Side-chain substitutions in a nanobody modelled against a Colwellia DUF5335 family protein

The target was a DUF5335 family protein from an unclassified Colwellia, possibly a single domain of it: MTKYEIEPFNWQYLLNQLSIELENKTIHVEIIGESIGDLFKARDMTLIELIYDNKKDTVKIVCDHLVHLIKSPLTISFQQDQGVMNAIEILDDNVKKNVVKFKDPFLVPRP

The starting nanobody, numbered sequentially along its chain, was: EVQLVESGGGLVQAGGSLRLSCVASGITISDRKMAWYRQPPGNERDWVATIYKTITVAADSVKGRFTVSRDNAKNTLYLQMNSLEPEDTATYYCWDQGLQIWGQGTLVTVSS

The predicted pose of the binder on its target:
Amino acid sequence: MTKYEIEPFNWQYLLNQLSIELENKTIHVEIIGESIGDLFKARDMTLIELIYDNKKDTVKIVCDHLVHLIKSPLTISFQQDQGVMNAIEILDDNVKKNVVKFKDPFLVPRP
Amino acid sequence: EVQLVESGGGLVQAGGSLRLSCVASGITISDRKMAWYRQPPGNERDWVATIYKTITVAADSVKGRFTVSRDNAKNTLYLQMNSLEPEDTATYYCWDQGLQIWGQGTLVTVSS
């Protein structure tokens, strides 16, 4: 599994493009503490929107039963396995990993 | 006018250490989200480390070897680089998230 870190300058563009490709896909959301392990899990959510707003410095994840805001993210990365993207990882300002896992991983062209 | 000016780059042998500075003018950098990036010769720019308030994070490739810090009194961001390897050879850039601006870069060359 390979982790590809997204240059912060391109977060808004890349997440907005990815949101279009991921609309209505089934996802899982996990929040993982640095020393504590899994802090939160939501499974089988339908993704509606995944965006980063440069001006607010906020990632917004909207699902059918969840709205999750991540303020002042430190890193955003893709996780790939054998060339197929299966997750997005967002490190928040409390150094917790907010992981969006795709139930059906897919091949996403690089922009 | 806001400027970020990097310095402290140079030639160093593998295993050595180097400290880079990024002096800001035109803004006060305390509590701002700022980062170091690097561009190896002939390659794309890579994220190195970020500081926000007092929290720091580093890329896995440099974790444990590189430390980002900030001196608010000097309005300066630092990158302490230890246990340098030839793969760390790159131009290193300072970046400010709020203004989306870069410095001019400082070249670090690590010889074997």
């Amino acid at each position: 599994m390979t982790k590809y870190e997204i240059e912060p300058f391109n977060w808004q563009y890349l997440l907005n493009q990815l949101s279009i490709e991921l609309e209505n896909k089934t996802i899982h959301v996990e929040i993982i503490g640095e020393s504590i392990g899994d802090l939160f899990k939501a499974r089988d959510m339908t993704l509606i929107e995944l965006i980063y707003d440069n001006k607010k410095d906020t990632v917004k994840i909207v699902c059918d039963h969840l709205v999750h805001l991540i303020k002042s993210p430190l890193t955003i990365s893709f996780q790939q396995d054998q060339g197929v993207m299966n997750a997005i990882e967002i490190l928040d300002d409390n150094v917790k990993k907010n992981v969006v896992k795709f139930k059906d991983p897919f091949l996403v062209p690089r922009p | 006018e806001v400027q970020l000016v990097e310095s402290g780059g140079g030639l160093v042998q593998a295993g050595g250490s180097l400290r880079l500075s990024c002096v800001a003018s035109g803004i006060t950098i305390s509590d701002r989200k700022m980062a170091w990036y690097r561009q190896p010769p002939g390659n794309e720019r890579d994220w190195v480390a970020t500081i926000y308030k007092t929290i720091t994070v580093a890329a896995d490739s440099v974790k444990g070897r590189f430390t980002v810090s900030r001196d608010n009194a000097k309005n300066t961001l630092y990158l302490q680089m230890n246990s340098l390897e030839p793969e760390d050879t790159a131009t290193y850039y300072c970046w400010d998230q709020g203004l989306q601006i870069w410095g001019q870069g400082t070249l670090v060359t690590v010889s074997s």

Every structure and every statement about binding came from prediction, not measurement.

The first candidate changed glutamine 97 to histidine and glutamine 100 to phenylalanine, both in CDR3, and the modelled interface improved. Gln97 had rested against the target's Asp57, whereas histidine hydrogen-bonded to the target's Tyr52 and Asp57 and lay against its Pro8 and Trp11. Phe100 packed against the target's Phe9 and Asn54, which glutamine had only grazed. Rings plausibly suited this mixed aromatic and polar surface, although neither substitution could be credited separately. The candidate became the current lead.

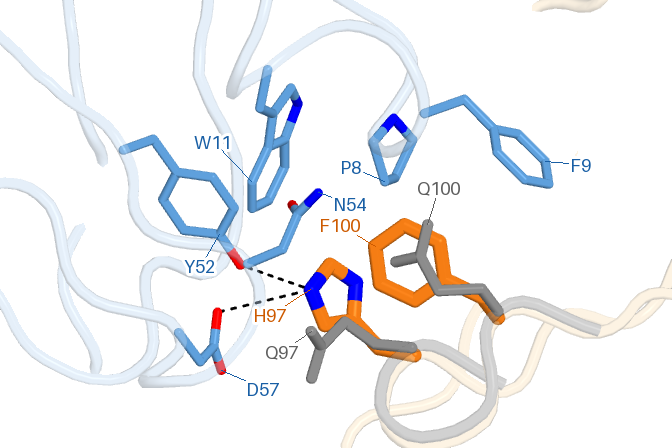
Glutamine 97 to histidine and glutamine 100 to phenylalanine, with old side chains in gray, new ones in orange and the target's Pro8, Phe9, Trp11, Tyr52, Asn54 and Asp57 in blue. Only one of the repeated predictions is pictured each time, with dashes for its possible hydrogen bonds; only those that persist from model to model count as bonds in the text.

Changing tyrosine 52 to tryptophan in CDR2, together with histidine 97 to asparagine, was strongly disfavored by the calculation. The nanobody's Tyr52 had lain against the target's Ser72, Leu74 and Asp93, and His97 had supplied both packing and hydrogen bonds. The candidate could not be placed reliably on the target, and either change might have been responsible.

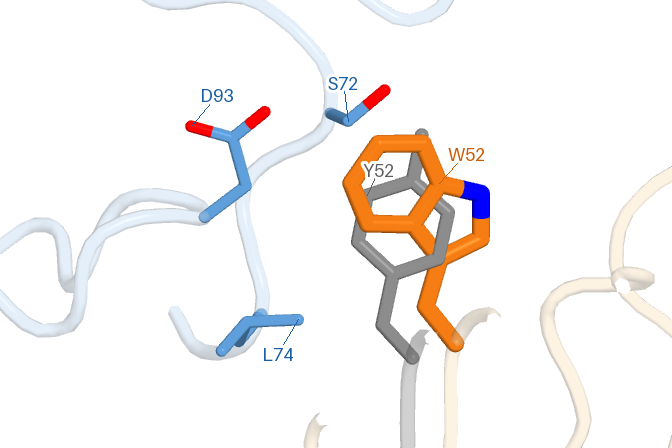
Tyrosine 52 to tryptophan beside the target's Ser72, Leu74 and Asp93.

With alanine 59 to lysine in CDR2, predicted affinity was essentially unchanged. Alanine had made no consistent contact, while lysine formed a salt bridge with the target's Glu5, and the nanobody's Ile55 gained contact with the target's Val95. An exposed ion pair may barely repay the cost of displacing water, which could explain the lack of benefit. The current lead was retained.

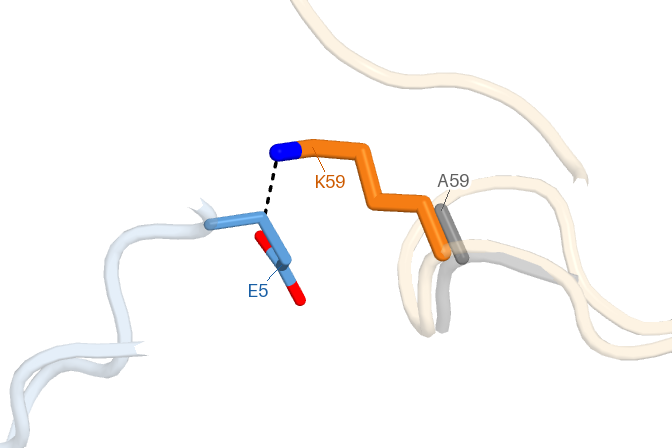
Alanine 59 to lysine near the target's Glu5.

The next candidate carried histidine 97 to asparagine alone, and the modelled interface deteriorated sharply. No dependable binding arrangement emerged. Asparagine can form hydrogen bonds, but it is shorter than histidine and has no ring. It probably could not reach the target's Tyr52 and Asp57 while also covering Pro8 and Trp11.

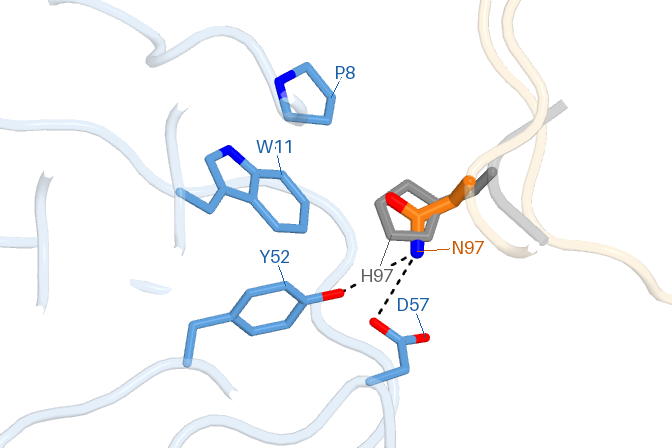
Histidine 97 to asparagine among the target's Pro8, Trp11, Tyr52 and Asp57.

Threonine 50 to leucine and valine 57 to glutamate, both in CDR2, together produced a large decrease in predicted affinity. Thr50 had only brushed the target's Leu74, whereas Val57 had sat against its Leu74, Leu91 and Val95. A carboxylate would be costly to bury among those hydrophobic side chains, but the placement was uncertain and this pair could not separate the two effects.

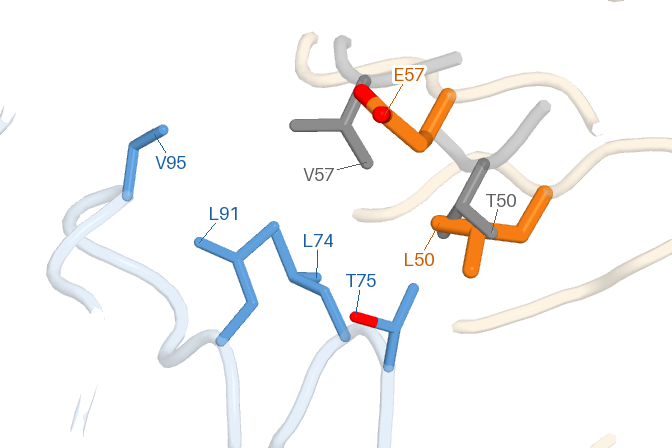
Valine 57 to glutamate and threonine 50 to leucine near the target's Leu74, Thr75, Leu91 and Val95.

When threonine 50 to leucine was paired with tyrosine 52 to methionine, the calculation strongly disfavored the result. Again the model settled on no trustworthy complex. Methionine lacks the flat ring and hydroxyl that tyrosine had presented to the target's Ser72, Leu74 and Asp93, although the leucine remained a possible cause as well.

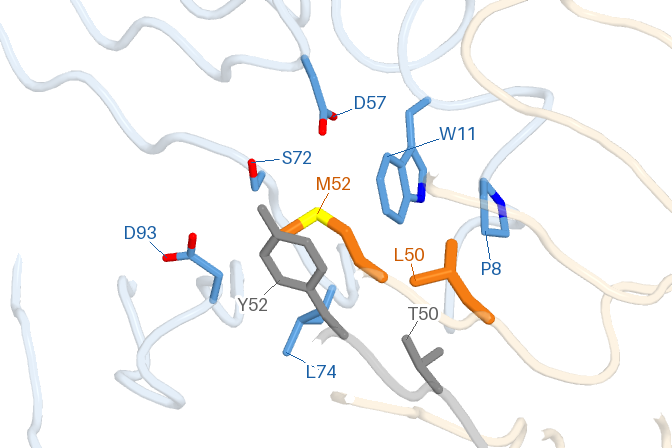
Tyrosine 52 to methionine and threonine 50 to leucine with the target's Pro8, Trp11, Asp57, Ser72, Leu74 and Asp93.

A candidate combining lysine 33 to asparagine in CDR1 with phenylalanine 100 to isoleucine showed a steep decrease in predicted affinity. Lys33 had formed a salt bridge with the target's Asp57, hydrogen-bonded to the backbone of its Pro73 and leaned on its Leu74. The short, neutral asparagine could not supply that charge, and isoleucine removed the ring beside the target's Phe9. Without a reliable model of the complex, the loss could not be apportioned.

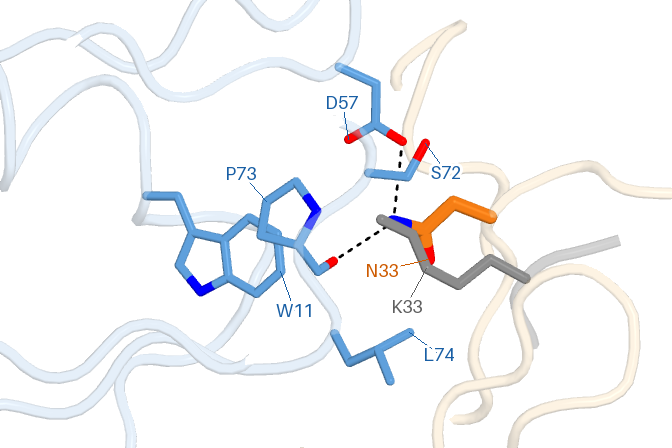
Lysine 33 to asparagine near the target's Trp11, Asp57, Ser72, Pro73 and Leu74.

Isoleucine 55 to alanine in CDR2 and tryptophan 95 to arginine in CDR3 came next, and the modelled interface deteriorated severely. Ile55 had made only glancing contact with the target's Leu74, Asp93 and Val95, while Trp95 had packed against its Pro8 and Phe9. Exchanging a broad ring for a flexible cation beside those nonpolar residues seemed the likelier cause, but neither change was isolated and no convincing pose was found.

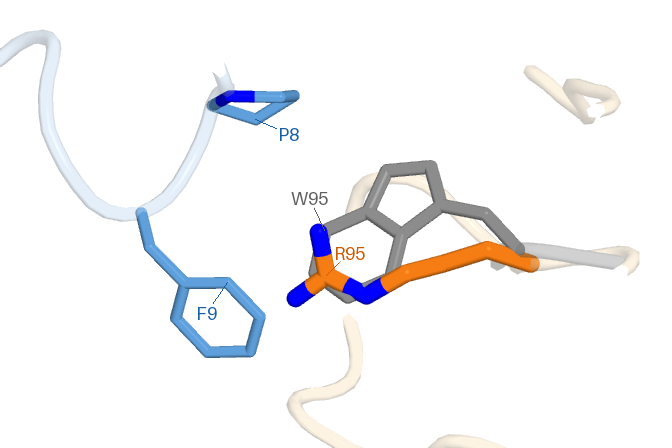
Tryptophan 95 to arginine, laid onto the earlier design's pose, beside the target's Pro8 and Phe9.

The single substitution of valine 57 to tryptophan was heavily disfavored by the calculation. The candidate had no well-defined position on the target. Valine had fitted against the target's Leu74, Leu91 and Val95, and the much larger indole probably could not be accommodated there. Hydrophobic character alone was evidently insufficient.

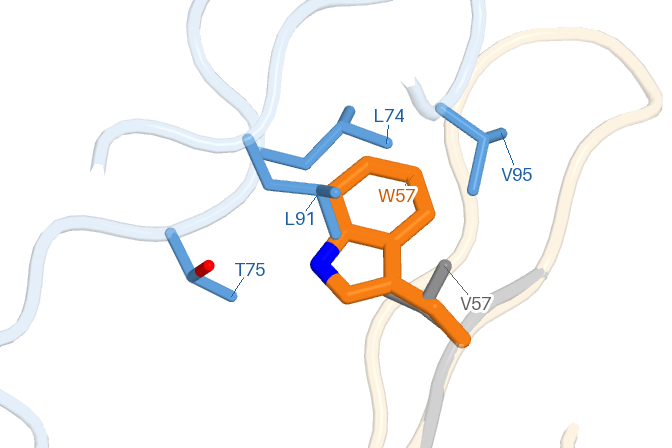
Valine 57 to tryptophan, laid onto the earlier design's pose, near the target's Leu74, Thr75, Leu91 and Val95.

Predicted affinity decreased greatly when tyrosine 52 to tryptophan was tested by itself. The complex could not be modelled with confidence, even though the side chain remained aromatic. The site formed by the target's Ser72, Leu74 and Asp93 therefore appeared to need tyrosine's particular shape or its hydroxyl, which had hydrogen-bonded to Ser72 in the starting design.

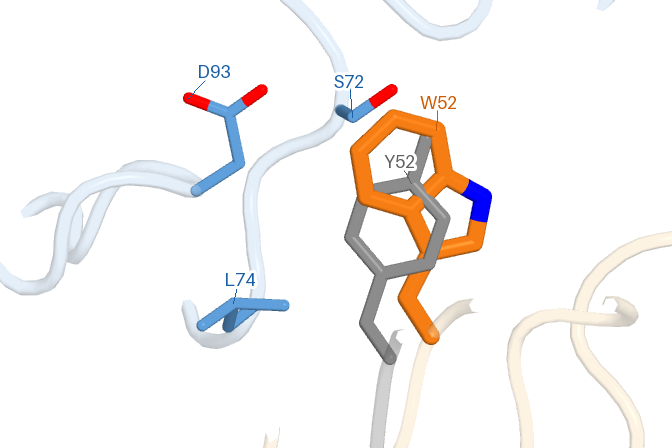
Tyrosine 52 to tryptophan, as a single substitution, near the target's Ser72, Leu74 and Asp93.

Threonine 50 to leucine was then tested by itself, and the modelled interface improved. Where threonine had scarcely reached the target's Leu74, leucine packed against both Leu74 and Pro8, apparently filling a nonpolar gap between them. In the framework, Tyr37 exchanged its contact with the target's Pro8 for hydrogen bonds to Glu7 and the Phe9 backbone, and Trp47 came to rest on Glu7. The nanobody's Val57 lost contact with the target's Leu91 and Val95. This candidate became the current lead, and its result suggested that Glu57 and Met52 had caused the losses when each accompanied this leucine.

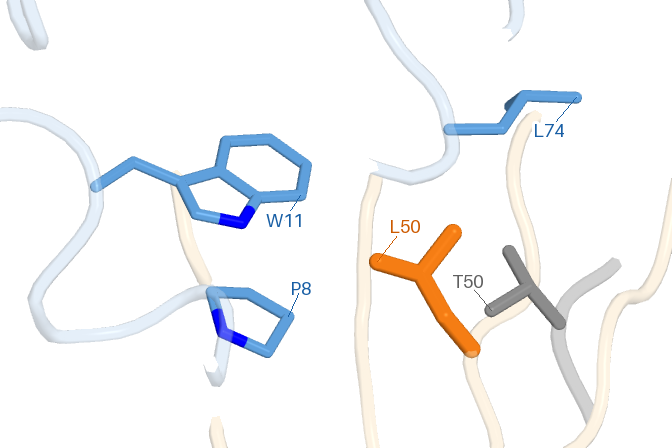
Threonine 50 to leucine among the target's Pro8, Trp11 and Leu74.

The calculation strongly disfavored the combination of leucine 50 to tyrosine and phenylalanine 100 to lysine. No credible pose was obtained. Tyrosine may have been too bulky for the space between the target's Pro8 and Leu74, and lysine put a charge where a ring had met the target's Phe9 and Asn54. Either might have sufficed.

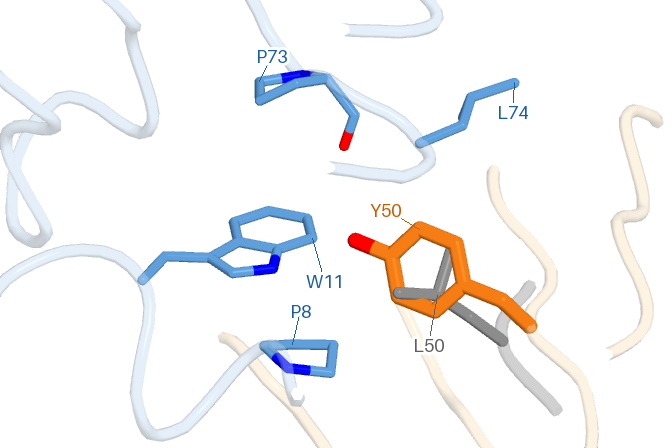
Leucine 50 to tyrosine near the target's Pro8, Trp11, Pro73 and Leu74.

Another candidate joined isoleucine 55 to leucine with alanine 59 to lysine, and predicted affinity increased. Leu55 kept isoleucine's contacts with the target's Leu74 and Asp93 and extended them to Val95, perhaps because it branches farther from the backbone. Lys59, like the alanine before it, only skimmed the target's Glu5. The contacts pointed toward the leucine, but the gain belonged to the pair, and both were carried forward in the current lead.

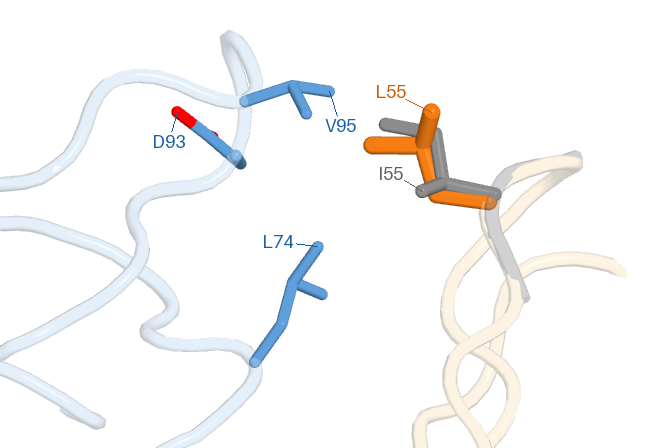
Isoleucine 55 to leucine against the target's Leu74, Asp93 and Val95.

After lysine 59 to asparagine, the modelled interface deteriorated. Both residues made only marginal contact with the target's Glu5, so direct contacts explained little. Elsewhere, the nanobody's Asp60 lost its packing and backbone hydrogen bond with Glu5, and its Leu50 lost contact with the target's Leu74. Position 59 may thus have influenced how its neighbors were seated, and lysine was kept.

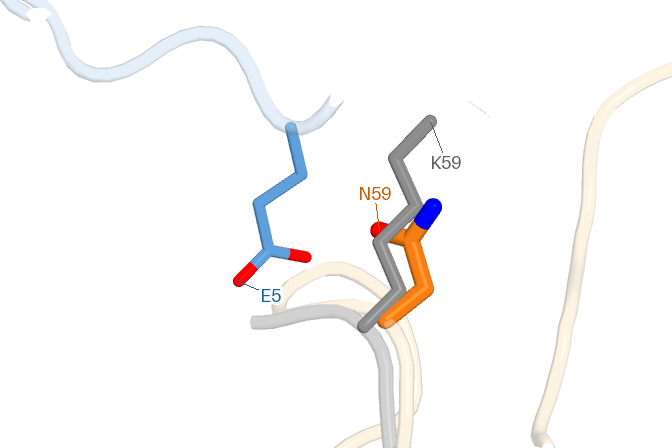
Lysine 59 to asparagine near the target's Glu5.

Returning leucine 55 to isoleucine while changing phenylalanine 100 to glutamate decreased predicted affinity. Isoleucine touched the same target residues as leucine had. Glu100 hydrogen-bonded to the target's Asn54, as did the nanobody's His97, but the packing against the target's Phe9 disappeared. The new polar contacts seemingly did not compensate for the lost ring, although the isoleucine could also have contributed.

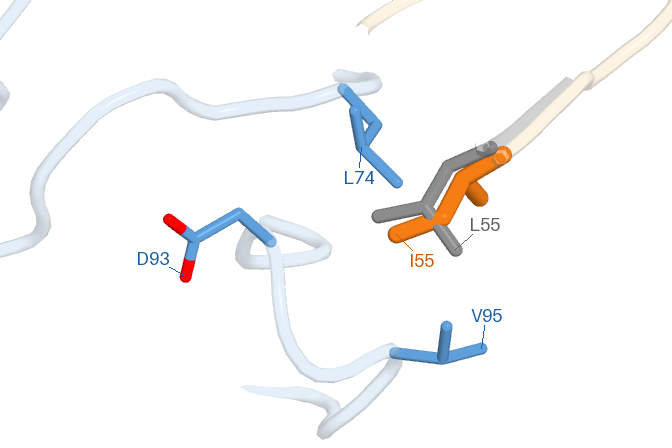
Leucine 55 to isoleucine beside the target's Leu74, Asp93 and Val95.

Leucine 55 to valine, made together with phenylalanine 100 to glutamine, was disfavored by the calculation. The shorter valine retained the target's Leu74 but no longer reached Asp93 or Val95. Glutamine still lay against the target's Phe9 but lost Asn54. Both sites covered less of the target, which probably accounted for the result, in unknown proportions.

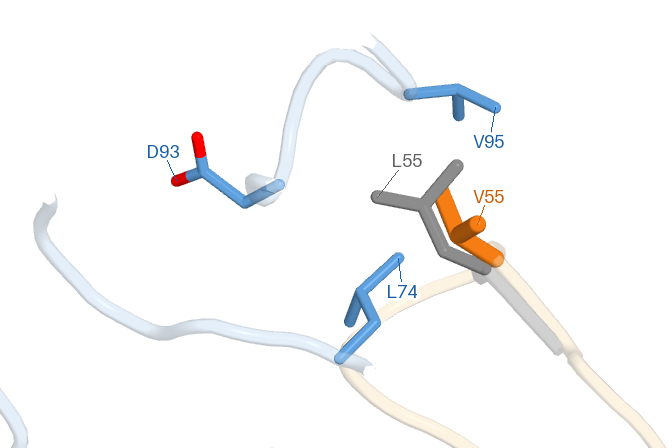
Leucine 55 to valine beside the target's Leu74, Asp93 and Val95.

With leucine 50 to isoleucine, the modelled interface deteriorated sharply. Isoleucine kept the contact with the target's Pro8 but lost Leu74. The nanobody's Tyr52 also lost Leu74, while its Lys33 gained contact with the target's Ser72. Since the two isomers are equally large, shape was the likely explanation: isoleucine, like the original threonine, branches close to the backbone and apparently could not span the gap.

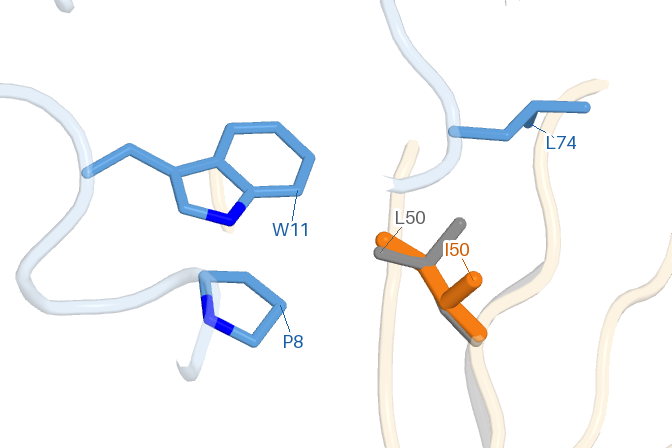
Leucine 50 to isoleucine among the target's Pro8, Trp11 and Leu74.

The best design overall carried threonine 50 to leucine, isoleucine 55 to leucine, alanine 59 to lysine, glutamine 97 to histidine and glutamine 100 to phenylalanine. Its predicted affinity was far greater than that of the starting nanobody, and its interface was modelled with confidence.

Its sequence was: EVQLVESGGGLVQAGGSLRLSCVASGITISDRKMAWYRQPPGNERDWVALIYKTLTVAKDSVKGRFTVSRDNAKNTLYLQMNSLEPEDTATYYCWDHGLFIWGQGTLVTVSS

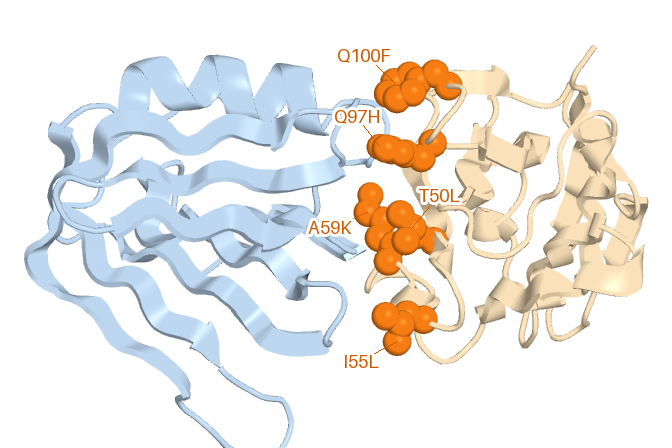
The whole final complex, with the target in pale blue, the nanobody in pale orange and the side chains that differ from the start as orange spheres.

Taken together, the predictions favored a binder that covered two largely nonpolar patches of the target. The first, around Pro8 and Phe9, was met by the nanobody's aromatic Tyr37, Trp47, Trp95, Phe100 and Trp102. The second, around Leu74, was met by its Tyr52, Leu55 and compact Val57, with Leu50 bridging the two. Polar contacts completed the interface. Lys33 paired with the target's Asp57 and the Pro73 backbone, His97 hydrogen-bonded to the target's Tyr52, and Asp60 formed a salt bridge with the target's Lys3 despite lying near the like-charged Glu5. Lysine was preferred to asparagine at position 59.

The clearest changes to avoid were tryptophan at nanobody positions 52 or 57, isoleucine at 50 and asparagine at 97. Evidence from paired substitutions also argued, less firmly, against a negative charge at 57, a shorter side chain at 55, and the loss of Lys33 or of the rings at 52, 95 and 100. At the closely packed positions, the predictions favored side chains of a particular shape over those that were merely hydrophobic or large.